The binder, an antibody Fv, covers a surface of an Actinomycetes ABM domain-containing protein where helices meet strands. The helices present both charged and nonpolar side chains, while the strands offer hydrophobic residues and backbone groups available for hydrogen bonding. Every structure and binding effect described here is computed, not measured.

Target sequence: MFALVVRFDLQDAAKAEGFDRLVAETVAGITRHEPGTLVYATHTVEGEPLARVFYEVYRDRSAFEEHERQPHTKHFLSERDNYVSSARVEFLTPTAAKGLPADG

Starting design: VH: QVQLVQSGAEVKKPGASVKVSCKASGYTFTDYKIHWVRQAPGQGLEWMGWIRPSSGVTNYTQMFQGRVTMTRDTSISTAYMEVSRLRSDDTAVYYCARQKEDSLFSLALDVWGKGTTVTVSS VL: QSALTQPPSASGSPGQSVTISCTGTSSDDVNMNFVSWYQQHPGKAPKLMIYELSKRPSGVPDRFSGSKSGNTASLTVSGLQAEDEADYYCSSPVGGLKAVFGGGTKLTVL

Residues are numbered sequentially along each chain, not by an antibody scheme. Binder residues are marked heavy or light, and all others belong to the target.

At the start, heavy K33, W50 and R52 gather around target D81, and CDR-H3 rests against target F64, L77 and V89. CDR-L3 lies along target V84 to A87, and CDR-L1 meets target R88 and F91. Each mutant is made from, and compared with, the parent sequence, meaning the best design up to that point.

## Mutant 1: heavy S103R

With heavy S103R, predicted affinity increases. The serine in CDR-H3 only grazes target E68, L77 and R80, whereas arginine forms a salt bridge with E68. Neighboring heavy L104 gains contact with target E68 and T73, although heavy F105 leaves target L4. A long, positive side chain appears well suited to reaching this helical glutamate. The mutant becomes the parent sequence.

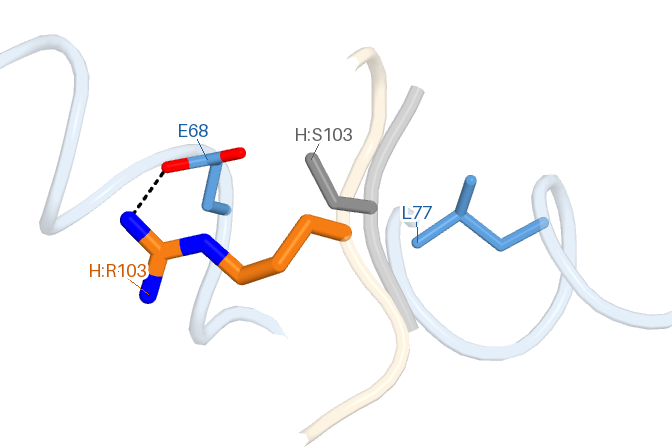
Heavy S103R, with the old side chain in gray, the new one in orange, and target E68 and L77 in blue. These views use one predicted model apiece and draw its polar contacts as dashes; some don't hold up in repeat predictions, and the text doesn't count them.

## Mutant 2: heavy K33S/light L97P

Heavy K33S/light L97P is expected to be a much weaker binder. Serine in CDR-H1 loses the lysine's salt bridge to target D81. In CDR-L3, proline gives up the leucine's contact with target V84 and S85 and merely brushes A87. Either loss could be costly, but their effects cannot be separated, and neither edit is kept.

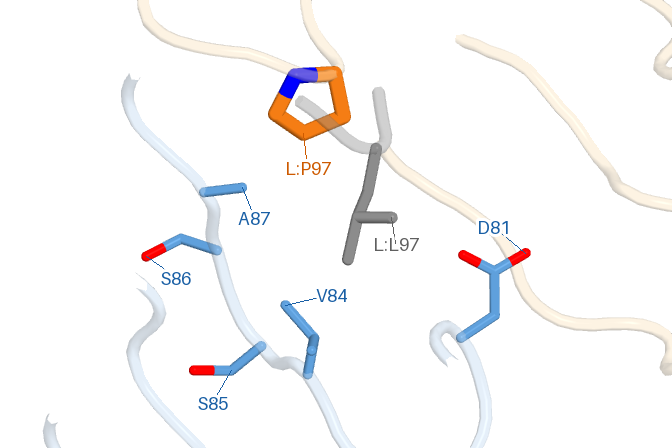
Light L97P, shown with target D81 and V84 through A87.

## Mutant 3: heavy R52Y/light G96H

Heavy R52Y/light G96H ranks far lower and is discarded. The CDR-H2 arginine lies against target S78 and pairs with D81, while the neutral tyrosine finds no lasting contact. Histidine in CDR-L3 preserves the glycine's backbone hydrogen bond to target A87. The lost charge pair is a plausible cause, though the histidine's bulk may also contribute.

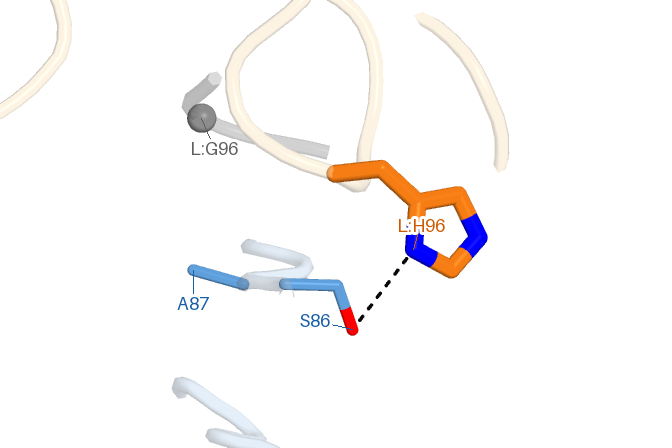
Light G96H beside target S86 and A87, with the old binder overlaid on the new pose.

## Mutant 4: heavy D102I/R103Y

Heavy D102I/R103Y is predicted to be harmful. Isoleucine loses the aspartate's contact with target L77, and tyrosine touches target E68 but cannot replace the salt bridge. Heavy L104 also withdraws from target E68, T73 and F76. Together the edits seem to loosen CDR-H3 from the helices, so the parent sequence stands.

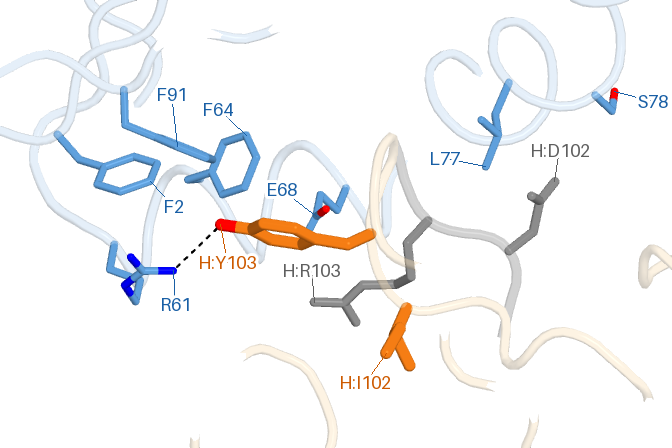
Heavy D102I/R103Y among target residues including F64, E68, L77 and S78.

## Mutant 5: light G96D

Light G96D is inferior by the score and is dropped. Aspartate makes only glancing contact with target S86, A87 and R88, and light positions 95 and 96 both lose their backbone hydrogen bonds to target A87. Light L97 shifts from target V84 and S85 to A87. Glycine may permit a close approach to the strand that the larger, charged aspartate disrupts.

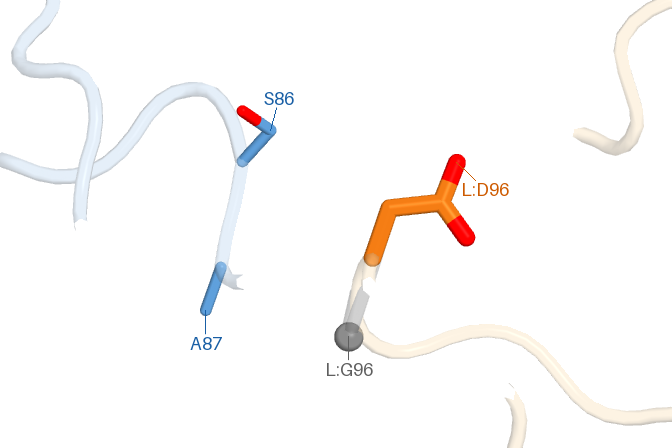
Light G96D next to target S86 and A87.

## Mutant 6: light D28G

Light D28G is predicted to be harmless, ranking about level with the parent sequence. This CDR-L1 aspartate only skims target R88, and glycine makes no steady contact, so there is apparently little to lose. Elsewhere, heavy F105 regains target L4. Without a clear advantage, the edit is not carried forward.

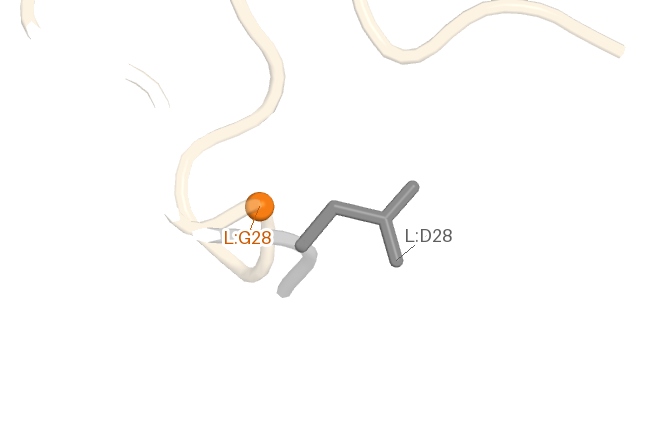
Light D28G, with no target residue near enough to be drawn.

## Mutant 7: heavy F105M

Heavy F105M leaves predicted affinity about the same. The CDR-H3 phenylalanine sits against target V6, F64 and V89, while methionine meets A87 and V89. Heavy L104 exchanges target E68, T73 and F76 for V89, and heavy R52 gains a hydrogen bond to the backbone of target S78. A flexible hydrophobic residue seems acceptable here, perhaps because the surrounding contacts adjust. The parent sequence keeps phenylalanine.

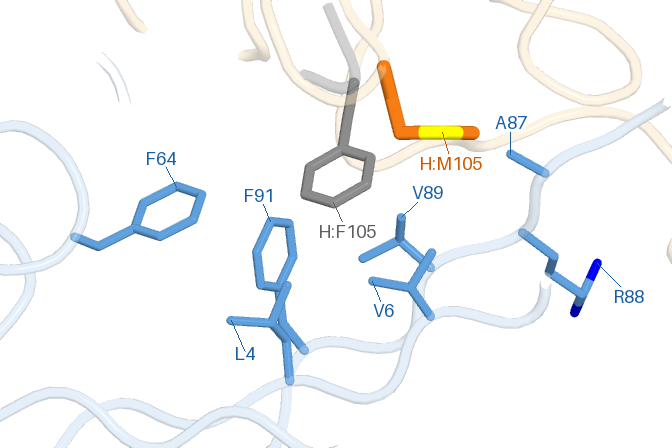
Heavy F105M amid target residues including V6, F64, A87 and V89.

## Mutant 8: heavy W50R

Predicted affinity decreases with heavy W50R, which is set aside. The CDR-H2 tryptophan rests against target D81, and arginine replaces that contact with a salt bridge. Meanwhile, heavy D102 loses target L77. Because heavy K33 and R52 already pair with target D81, another positive charge may crowd the site while sacrificing the ring's broad surface.

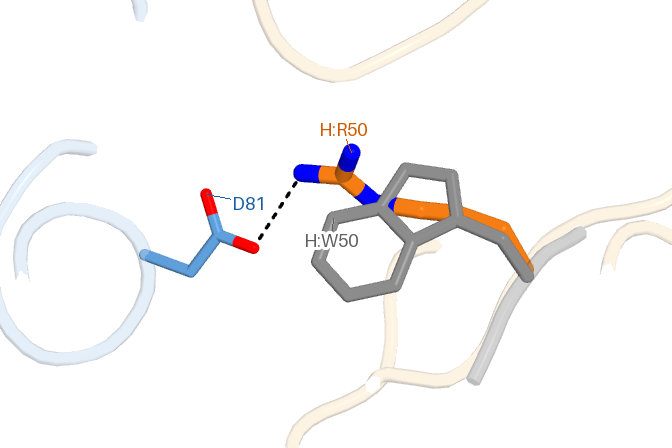
Heavy W50R beside target D81.

## Mutant 9: light D29Y

Light D29Y ranks about the same as the parent sequence and is not adopted. The CDR-L1 salt bridge to target R88 disappears, and tyrosine establishes nothing steady in its place. Light L97 loses target S85, while heavy R52 gains a hydrogen bond to the backbone of target L77. The bridge to R88 appears dispensable, as charge pairs can be when water competes for both partners.

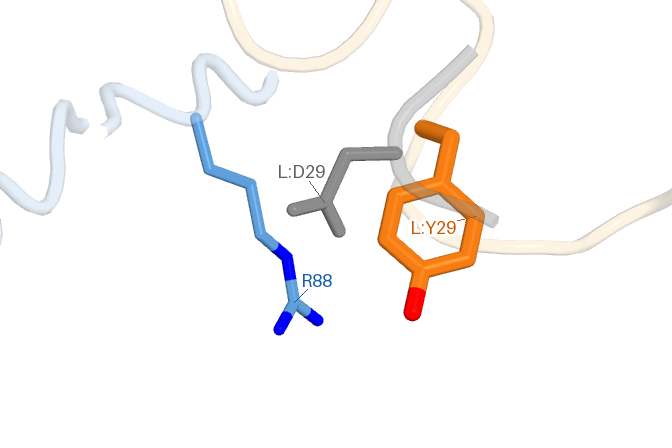
Light D29Y, shown with target R88.

## Mutant 10: heavy W50R/R52S

Heavy W50R/R52S is expected to be a weaker binder. The new arginine pairs with target D81 but sits close to the like-charged R80. Serine loses the old arginine's contacts with target S78 and D81, and heavy K33 loses its bridge as well. Where the positive charges sit around D81 thus seems to matter. The parent sequence is retained.

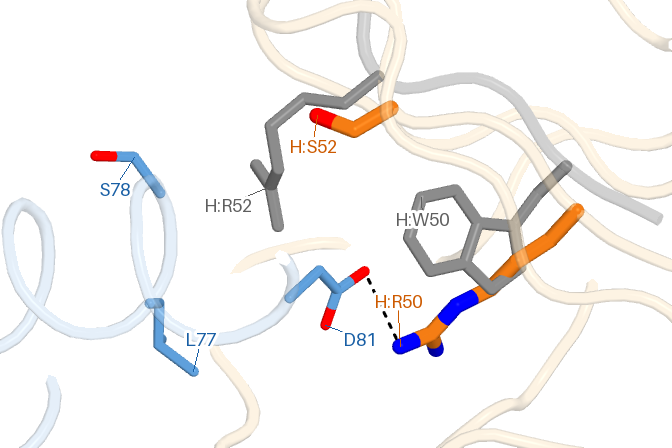
Heavy W50R/R52S with target L77, S78 and D81.

## Mutant 11: light G96R

Light G96R ranks lower and is not kept. Arginine holds the backbone hydrogen bond to target A87 and adds contact with S86. However, light G95 loses its own bond to target A87, light L97 leaves target V84 and S85, and light E52 approaches the similarly negative target E65. Aspartate disturbs the same CDR-L3 neighbors, which suggests a problem of fit more than of the sign of the charge.

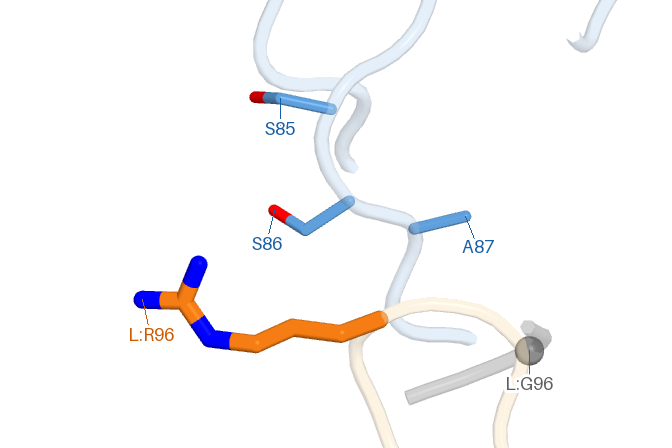
Light G96R near target S85, S86 and A87, with the old binder overlaid on the new pose.

## Mutant 12: heavy L104F/light D29E

Heavy L104F/light D29E is roughly equivalent by the score. Phenylalanine keeps the leucine's contacts with target F64, E68, T73, F76 and L77 and adds H67, but the backbone hydrogen bonds to E68 and R80 vanish. Heavy D102 loses target L77, and heavy F105 loses target F64. In CDR-L1, the bridge to target R88 dwindles to a faint contact. The larger ring may offset these losses, but neither edit is carried forward.

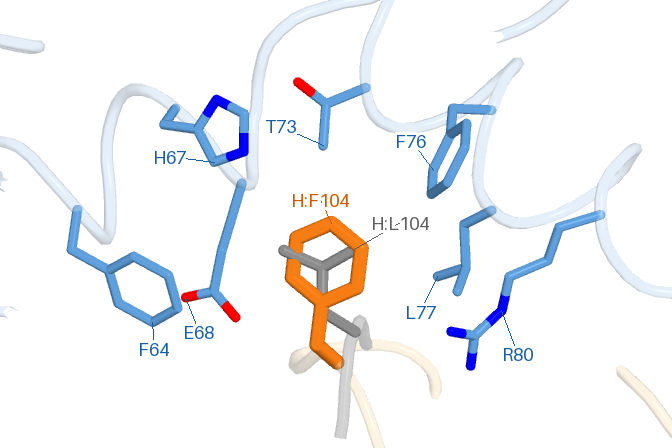
Heavy L104F among target F64, H67, E68, T73, F76, L77 and R80.

## Mutant 13: light G96S

Light G96S is predicted to be helpful. Like glycine, serine hydrogen bonds to the backbone of target A87, and it also nestles against that residue. Its CDR-L3 neighbors keep their contacts, although heavy D102 loses target L77. Serine is probably small enough to add contact without the disruption seen with aspartate or arginine. It joins heavy S103R in the parent sequence.

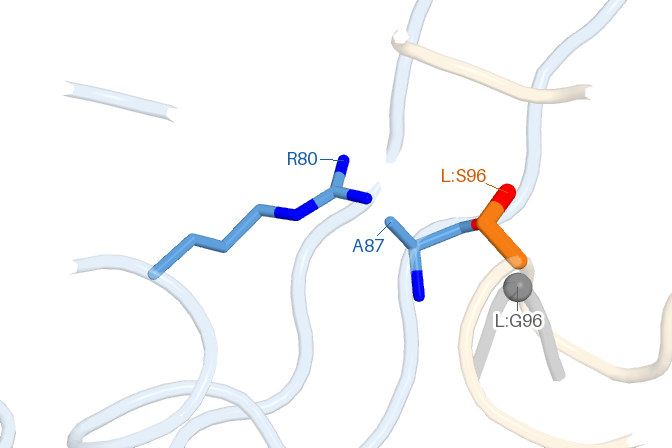
Light G96S with target R80 and A87.

## Mutant 14: heavy R103N/light G95W

With heavy R103N/light G95W, predicted affinity decreases. The shorter, neutral asparagine loses the salt bridge to target E68, and heavy F105 leaves target F64. Tryptophan keeps the backbone bond to target A87 and gains contact with R88 and V89, but light S96 comes away from target A87. The added surface apparently fails to repay these losses. Either edit could be responsible, and both are dropped.

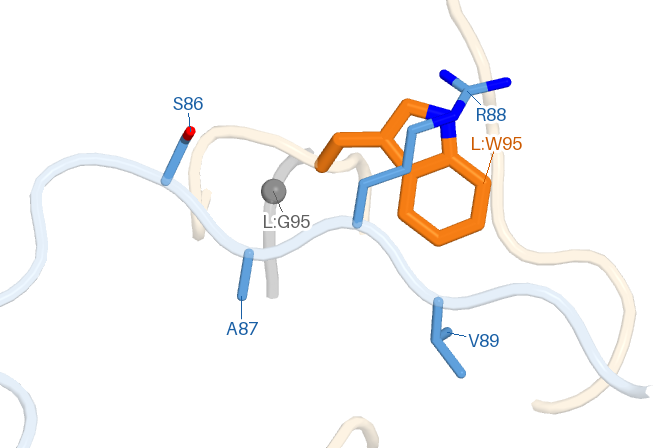
Light G95W alongside target S86 through V89.

## Mutant 15: heavy F105Y/light F34G

Heavy F105Y/light F34G is superior by the score and becomes the parent sequence. Tyrosine keeps target F64 and V89, gives up V6, and gains F91 and E68, forming a hydrogen bond to the latter. Glycine removes the CDR-L1 ring that lay against target F91. Heavy D102 regains target L77, heavy R52 settles against target D81, heavy K33 nears the positive target R80, and heavy L104 leaves target F64 and E68.

A ring bearing a hydroxyl plausibly suits this hydrophobic patch with its acidic edge, and the glycine may make room for it. Neither edit is tested alone, so the credit belongs to the pair.

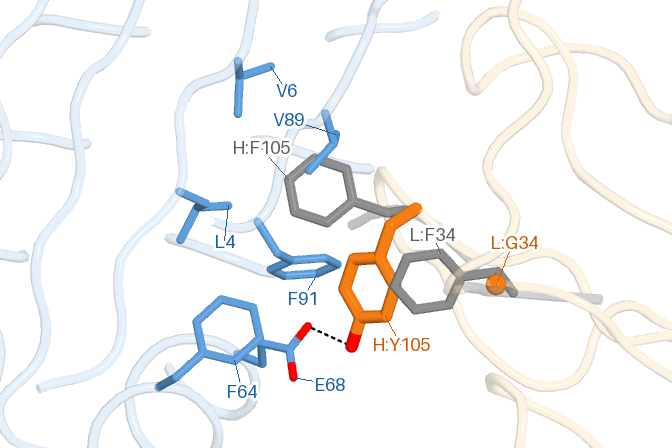
Heavy F105Y/light F34G with target L4, V6, F64, E68, V89 and F91.

## The resulting design

The best design overall is mutant 15, which carries heavy S103R/F105Y and light F34G/G96S. It ranks far higher than the starting design, and its interface is predicted with confidence.

Final sequence: VH: QVQLVQSGAEVKKPGASVKVSCKASGYTFTDYKIHWVRQAPGQGLEWMGWIRPSSGVTNYTQMFQGRVTMTRDTSISTAYMEVSRLRSDDTAVYYCARQKEDRLYSLALDVWGKGTTVTVSS VL: QSALTQPPSASGSPGQSVTISCTGTSSDDVNMNGVSWYQQHPGKAPKLMIYELSKRPSGVPDRFSGSKSGNTASLTVSGLQAEDEADYYCSSPVGSLKAVFGGGTKLTVL

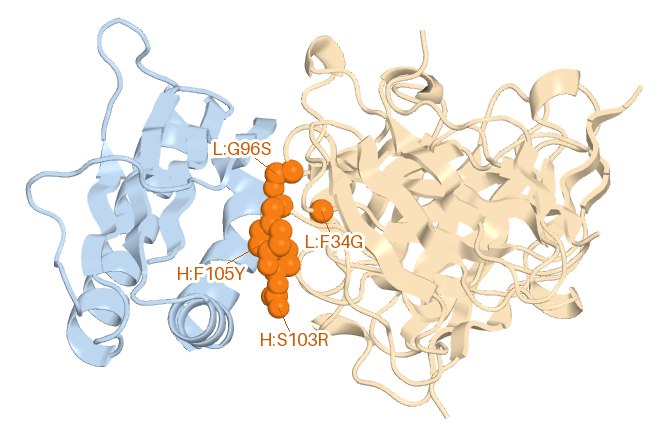
The whole final complex, with the target in pale blue, the binder in pale orange, and side chains that differ from the start as orange spheres.

## What the target wants from a binder

On the helices, the predictions favor long, positive side chains facing the acids: heavy R103 at target E68, and heavy K33 and R52 at target D81, accompanied by the aromatic heavy W50. Where helices and strands meet, they favor large hydrophobic residues. Heavy L104 ends up against target V6, F8, L77, R80 and V89, while heavy Y105, paired with light G34, spans target F64, V89 and F91 and bonds to E68.

Along the strand, they favor a close-fitting CDR-L3. The small light G95 and S96 form backbone hydrogen bonds with target A87, the serine also bonds to target R80, and the nonpolar light L97 covers target V84 and S85. The acids at light positions 28 and 29 each appear optional.

The predictions argue against bulky or charged residues at light position 96, arginine at heavy position 50, and combinations of edits that break the salt bridges to target E68 or D81.